# Side-chain changes in a nanobody designed against a bacterial glutaredoxin family protein

Charged, exposed surfaces are difficult to bind, because a partner must replace the water it displaces with well-placed polar groups. The site considered here, on a bacterial glutaredoxin family protein, posed this problem: its loops were rich in aspartate and glycine, and the neighbouring strands carried arginines. All structures and binding outcomes below were computed, and none was measured.

Target sequence: MDIRSVSGEDRGDVFLYALSTCVWCKKTKALLNELGVAYRYLDVDLVGPGEREAVMREVARWNPQRNFPTLVIDGQRVIIGFKPEQIKEALGR

Starting nanobody sequence: QVQLQESGGGLVQPGGSLRLSCAASGSVSSIDRTGWYRQPPGKQREWVATIANNGKIYYADSVKGRFAISRDNAKNTVYLQMNDLKPEDTAVYYCNARTILQSSWGQGTQVTVSS

This is the structural model for those sequences.
Amino acid sequence: MDIRSVSGEDRGDVFLYALSTCVWCKKTKALLNELGVAYRYLDVDLVGPGEREAVMREVARWNPQRNFPTLVIDGQRVIIGFKPEQIKEALGR
Amino acid sequence: QVQLQESGGGLVQPGGSLRLSCAASGSVSSIDRTGWYRQPPGKQREWVATIANNGKIYYADSVKGRFAISRDNAKNTVYLQMNDLKPEDTAVYYCNARTILQSSWGQGTQVTVSS
């Protein structure tokens, strides 16, 4: 499983479920990078076949409709889709 | 897997101090950073402080100058020293350990600041 870690200011536990080819996922990554916050992400479309089912169960636990991006903040708050105002508010930016 | 146990919460008057402990067990060598979070009554969980493996320390603006995070590697324990406590610091405090692959949470310890 190829979870990536992006350096920045640590402002809590920031995890992004994404698809590598999704425009809205790319916009979410760009916003997080611009904000300079540390985060981790997983491009779910790039996981191996043996890992896909487990990863989608994890996504569904946060977001039953399994759409992307799904951003999980502090192990509790979930932001689905590209929502820059909500993301900035959640990260104190 | 990493298991976390918080302790040290309690009832304290405004202006007082408490020290929280977060003891880690299991795959502790995989931890990249450990943080403190809190959930005030009726609100969402919010980040408080982080200590990274490389020694970098980060604080939320609301606690800077009053709270101090530290680590004792021999005991696999991270501490949160909370000074000059205020009623708005009342919350359940959670410890979180992050690896590259996963995030683990403790069950929380209650801190109540009341006159």

Residues were numbered sequentially along each chain, without an antibody numbering scheme. A script chose the changes, and each variant was made from the running best and compared with it.

## K56A, Y58W and L101S

In the starting binder, Tyr58 of CDR2 lay against target Glu9 and Asp10, Leu101 of CDR3 rested on target Ile3, and Lys56 had no lasting target contact. With all three changed, the modelled interaction got stronger, and this variant became the running best.

Trp58 lay against target Asp10, Ser101 only grazed target Ile3 and Arg40, and Ala56 stayed out of contact. These contacts did not explain the gain, and the comparison could not assign it to any one change.

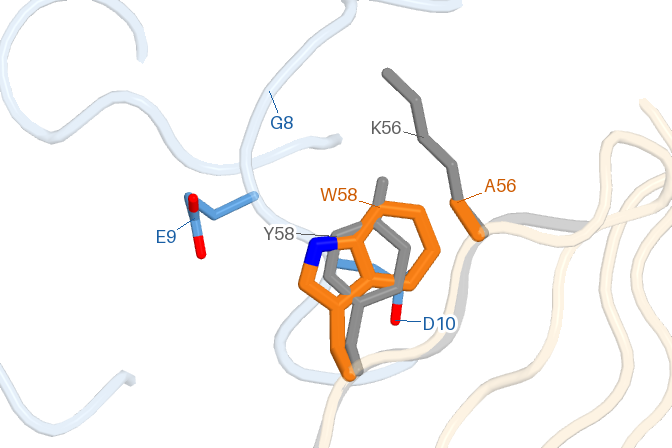
Y58W and K56A are shown with target Gly8, Glu9 and Asp10, with old side chains in gray, new ones in orange and target residues in blue. Each close-up shows one of several predicted models, with close polar atoms joined by dashes; the description keeps to bonds found in a majority of the models.

## V28T

Binder Val28, in CDR1, made no persistent contact with the target. Its replacement by threonine left the score about level, and the change was not kept. Thr28 also stayed clear of the target, which probably made its hydroxyl unimportant, although binder Trp58 picked up a contact with target Glu9.

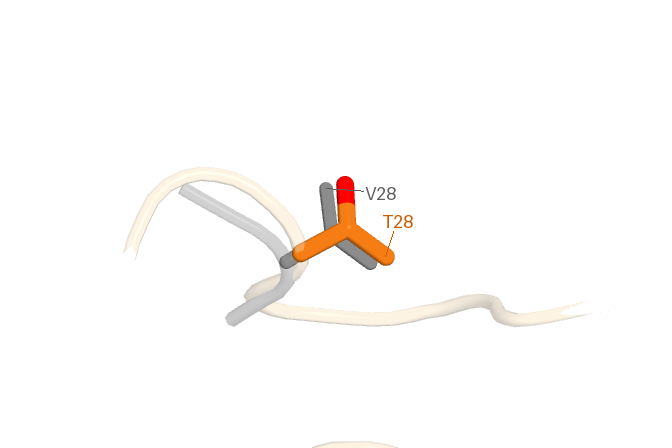
V28T is shown, with no target residue near enough to draw.

## W58R

Arginine replaced binder Trp58, whose ring rested against target Asp10. The variant was far inferior by the score and was discarded. It could not be placed reliably on the target. A positive charge might seem suited to an acidic loop, but a flexible arginine apparently could not substitute for a broad aromatic surface.

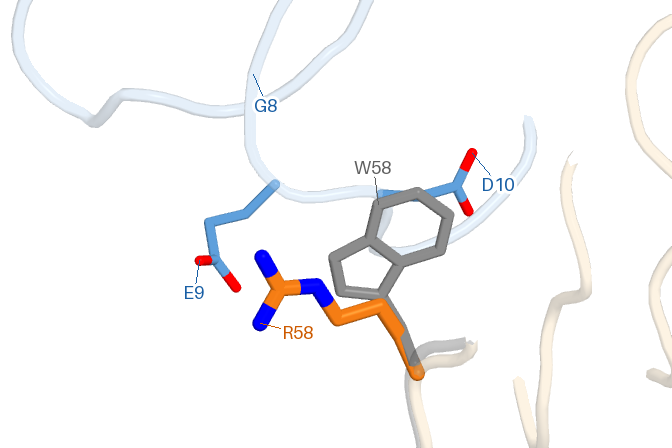
W58R is shown laid onto the earlier design's pose, with target Gly8, Glu9 and Asp10.

## R98T

Binder Arg98, in CDR3, formed a salt bridge with target Asp10, hydrogen-bonded to the backbone of target Gly12 and lay against target Asp13. Threonine here was expected to reduce affinity sharply, so arginine stayed. No dependable binding arrangement emerged, probably because a short, neutral side chain offered neither the reach nor the charge for those interactions.

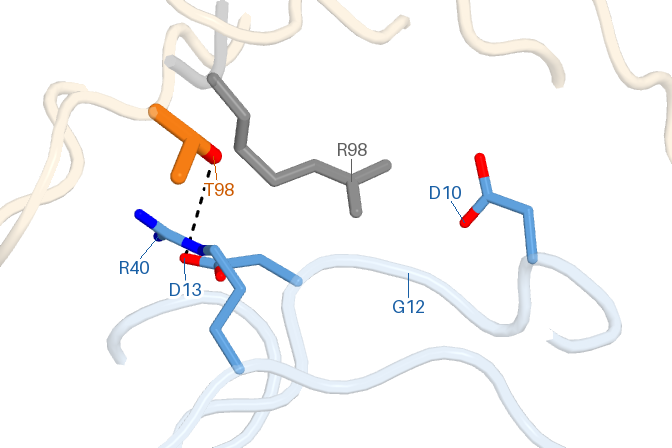
R98T is shown with target Asp10, Gly12, Asp13 and Arg40.

## T50N

In CDR2, binder Thr50 sat against target Asp10 and hydrogen-bonded to it. With asparagine in its place, the modelled interaction got much weaker, and the change was dropped. The position of the binder became uncertain. Asparagine can also donate hydrogen bonds, so the result suggested that the compact shape of threonine and the placement of its hydroxyl mattered.

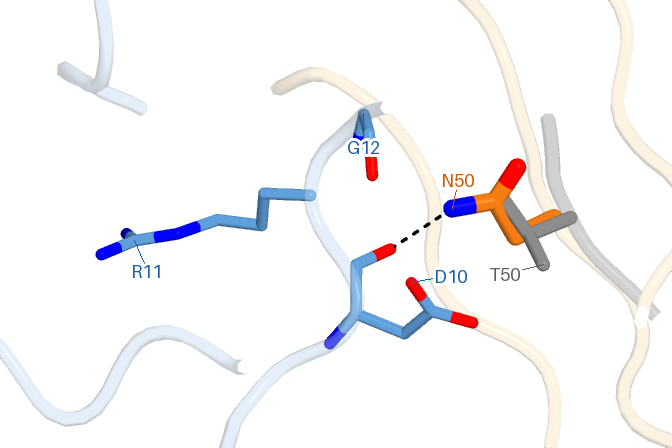
T50N is shown with target Asp10, Arg11 and Gly12.

## Q102D

Binder Gln102, in CDR3, brushed target Arg40 and was changed to aspartate. This was expected neither to help nor to hurt, and the running best stood. Asp102 remained at the fringe of target Arg40 without forming a salt bridge, which may explain why the complementary charge added nothing.

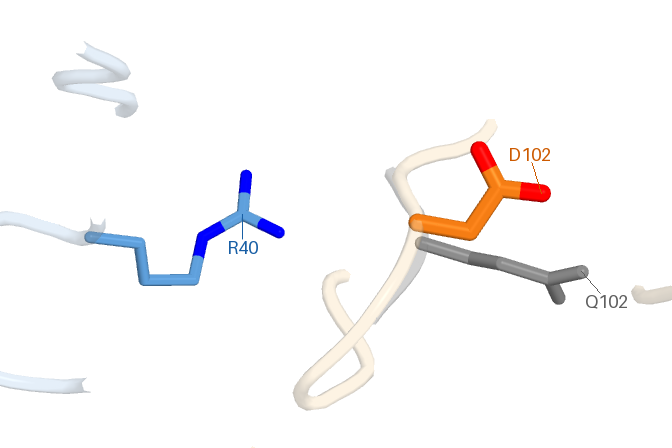
Q102D is shown with target Arg40.

## R98K

Lysine replaced binder Arg98, which engaged target Asp10, Gly12 and Asp13. The change was expected to hurt greatly and was not adopted. As with threonine, the prediction did not settle on a trustworthy complex. Positive charge alone therefore seemed insufficient: the longer reach and flat, hydrogen-bonding guanidinium of arginine were probably needed to span the target's carboxylate and backbone.

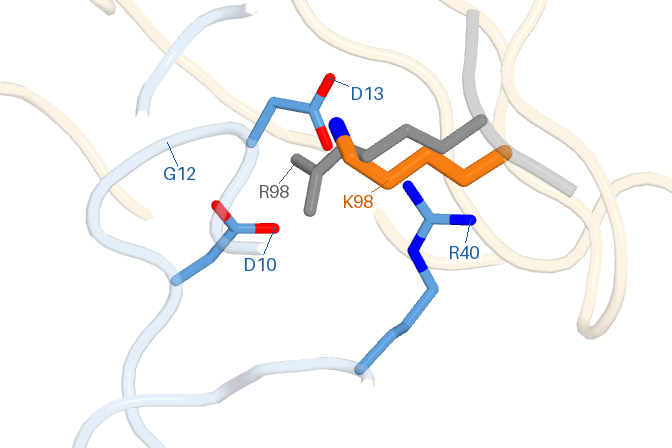
R98K is shown with target Asp10, Gly12, Asp13 and Arg40.

## W58N

Binder Trp58, lying against target Asp10, was changed to asparagine. A much weaker modelled interaction resulted, and tryptophan was retained.

Asn58 still touched target Asp10, but binder Thr50 lost its hydrogen bond to that residue. Binder Arg98 lost both its salt bridge to target Asp10 and its bond to the target Gly12 backbone, and it now sat near the like charge of target Arg40. An aromatic ring at position 58 may thus have held the surrounding polar network in register.

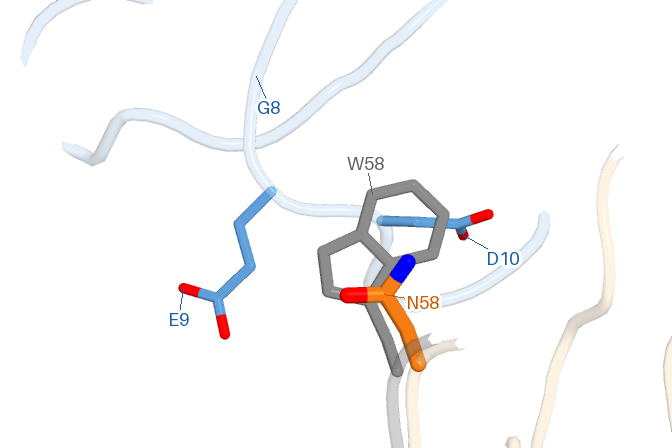
W58N is shown with target Gly8, Glu9 and Asp10.

## S101T

Binder Ser101 made only glancing contact with target Ile3 and Arg40. The threonine variant was comparable by the score and was not carried forward. Thr101 touched the same residues just as lightly, suggesting that its extra methyl group found little to engage. Elsewhere, binder Arg45 lost a hydrogen bond to the backbone of target Gly75.

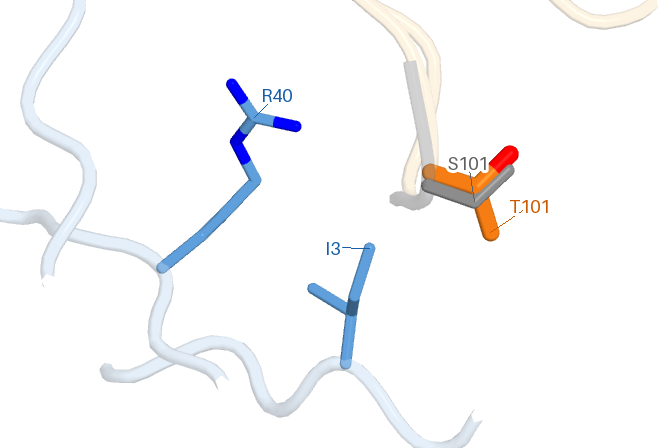
S101T is shown with target Ile3 and Arg40.

## W58Y

This change returned binder Trp58, next to target Asp10, to the original tyrosine. Predicted affinity was essentially unchanged, and the running best kept tryptophan.

Tyr58 lay against target Glu9 and Asp10, and binder Trp47 gained a backbone hydrogen bond to target Asp74. Either aromatic ring appeared to serve. By inference, the first variant's gain owed more to K56A, L101S or both than to Y58W.

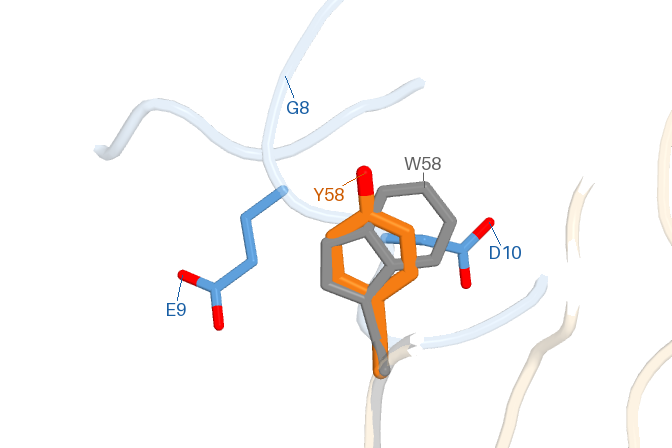
W58Y is shown with target Gly8, Glu9 and Asp10.

## R33K, I57T and Q102Y

Binder Arg33, in CDR1, lay against target Asp10 and formed a salt bridge with it. Binder Ile57, in CDR2, had no stable target contact, while binder Gln102 skimmed target Arg40. Together, the three changes were expected to reduce affinity, and the variant was set aside.

Lys33 kept the salt bridge but not the close packing, Thr57 stayed out of contact, and Tyr102 only skimmed target Arg40. Binder Trp58 gained contact with target Glu9, while hydrogen bonds were lost from binder Gln39 to target Gln76 and from binder Arg45 to the target Gly75 backbone. This comparison alone could not apportion the loss.

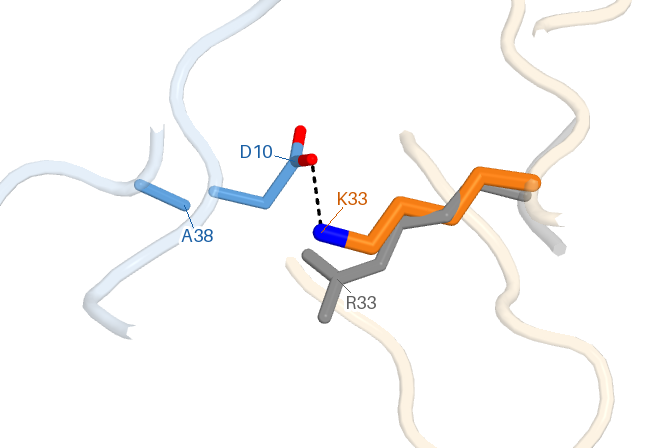
R33K is shown with target Asp10 and Ala38.

## R33Y, N96P and I100R

Binder Arg33 was paired with target Asp10. In CDR3, binder Asn96 lightly touched target Asp13, and binder Ile100 rested on target Ser5 while its backbone hydrogen-bonded to target Arg40. Changing all three gave a far inferior variant by the score, and it was rejected.

The binder adopted a different pose. Tyr33 hydrogen-bonded to target Asp13 and lay against target Asp13, Asp74 and Gly75, while Pro96 had no lasting contact. Arg100 formed a salt bridge with target Glu89 but approached the like charge of target Arg77. Loss of the Arg33 salt bridge, backbone restriction by proline and the new charge could each have contributed.

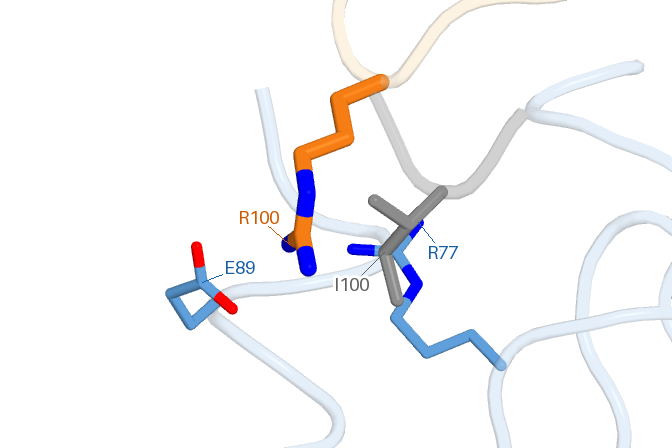
I100R is shown with target Arg77 and Glu89, with the old binder laid onto the new pose.

## Q102Y

Binder Gln102, at the edge of target Arg40, was changed to tyrosine on its own. The modelled interaction got stronger, making this the new running best.

Tyr102 still made only slight contact with target Arg40, but binder Thr99 gained a backbone hydrogen bond to that residue. The ring may have acted indirectly, favoring a CDR3 conformation that glutamine and aspartate did not. The result also pointed to R33K, I57T or both as the liability in the earlier combination.

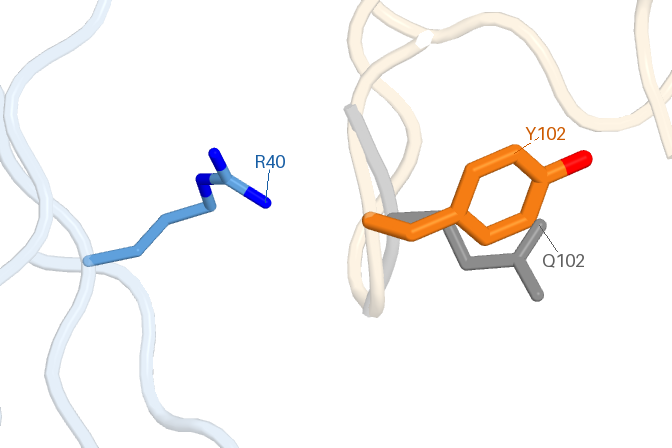
Q102Y is shown with target Arg40.

## I57T

Binder Ile57, which had no sustained target contact, was changed to threonine. This was expected to hurt, and isoleucine was kept. Thr57 made no steady contact either, so the contacts did not explain the result. Isoleucine may have supported CDR2 next to binder Trp58. Because I57T was unfavorable alone, the earlier loss could not be assigned specifically to R33K.

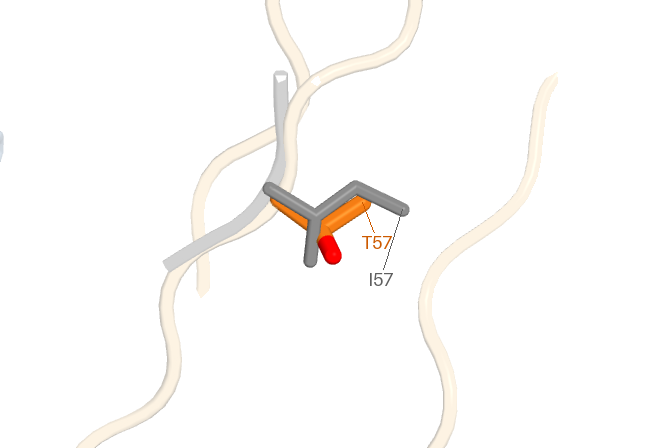
I57T is shown, with no target residue near enough to draw.

## N96G

In the running best, binder Asn96 hydrogen-bonded to target Asp13. Its replacement by glycine was expected to enhance affinity, and the change was carried forward.

Gly96 had no steady contact of its own. However, binder Arg45 now nestled against target Asp74 and Gln76, while losing its bond to the target Gly75 backbone, and binder Arg98 gained packing against target Arg40. Removing the side chain may have let neighbouring residues fit more closely, outweighing the lost hydrogen bonds.

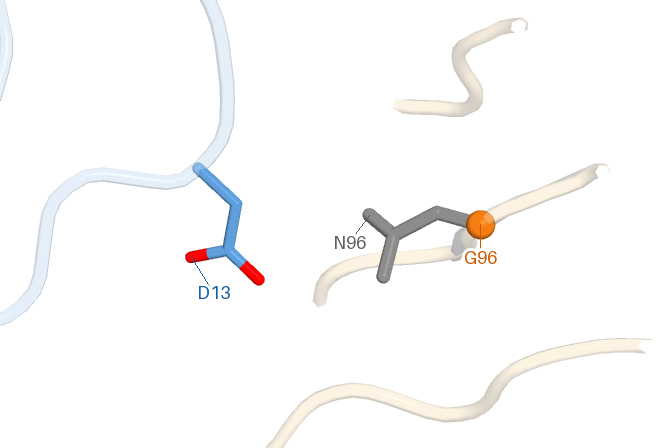
N96G is shown with target Asp13.

## S103N

Binder Ser103, in CDR3, hydrogen-bonded to target Asp13 and Arg40. Asparagine at this position made the modelled interaction weaker and was not kept.

Asn103 bonded to and pressed against target Asp13 but no longer bonded to target Arg40. Packing was also lost between binder Arg33, Arg45 and Trp105 and target Asp10, Asp74 and Asp13, respectively. The larger amide probably crowded a space suited to a hydroxyl.

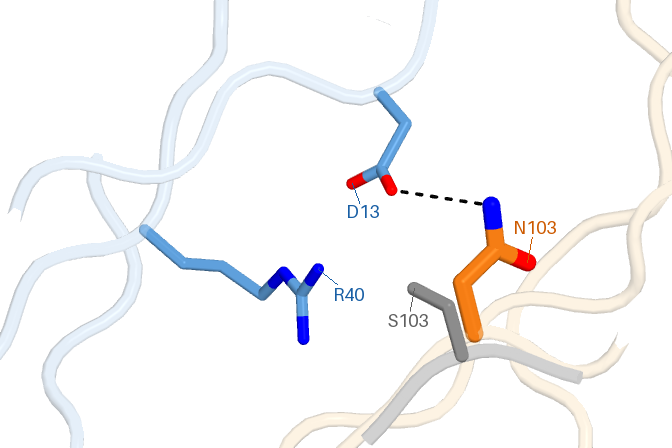
S103N is shown with target Asp13 and Arg40.

## The design combining K56A, Y58W, N96G, L101S and Q102Y

The overall best was the variant obtained with N96G. It was far superior to the starting design by the score, and its interface was predicted with confidence.

Final sequence: QVQLQESGGGLVQPGGSLRLSCAASGSVSSIDRTGWYRQPPGKQREWVATIANNGAIWYADSVKGRFAISRDNAKNTVYLQMNDLKPEDTAVYYCGARTISYSSWGQGTQVTVSS

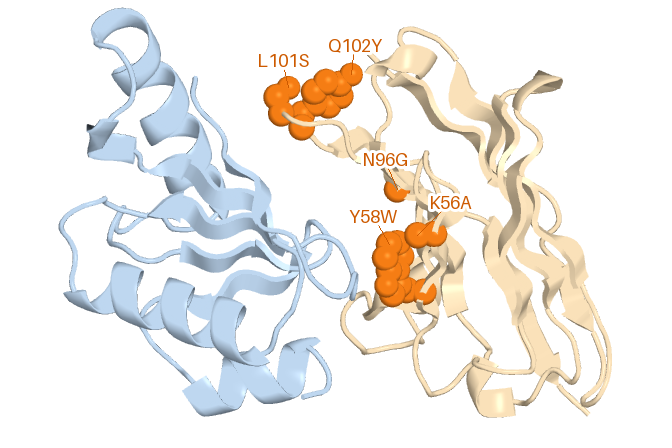
The whole final complex is shown with the target in pale blue, the binder in pale orange and side chains that differ from the start as orange spheres.

## What the predictions favored

The predictions favored a binder that surrounded target Asp10 with salt bridges from Arg33 and Arg98, a hydroxyl from Thr50 and an aromatic ring, tryptophan or tyrosine, at position 58. Single changes supported the requirements at binder positions 50, 58 and 98, whereas Arg33 was never changed alone. The binder's framework residues Tyr37, Gln39, Gln44, Arg45, Trp47 and Trp105 supplied aromatic packing and hydrogen bonds across target Asp10 to Asp13 and Asp74 to Arg77, although none was varied.

Near target Asp13 and Arg40, the predictions favored a CDR3 with glycine at 96, tyrosine at 102 and a small serine at 103, while serine and threonine served equally at 101. They disfavored lysine or threonine at binder position 98, arginine or asparagine at 58, asparagine at 50 or 103, and threonine at 57. On this charged surface, complementary charge appeared useful only when the side chain also had a suitable shape and reach.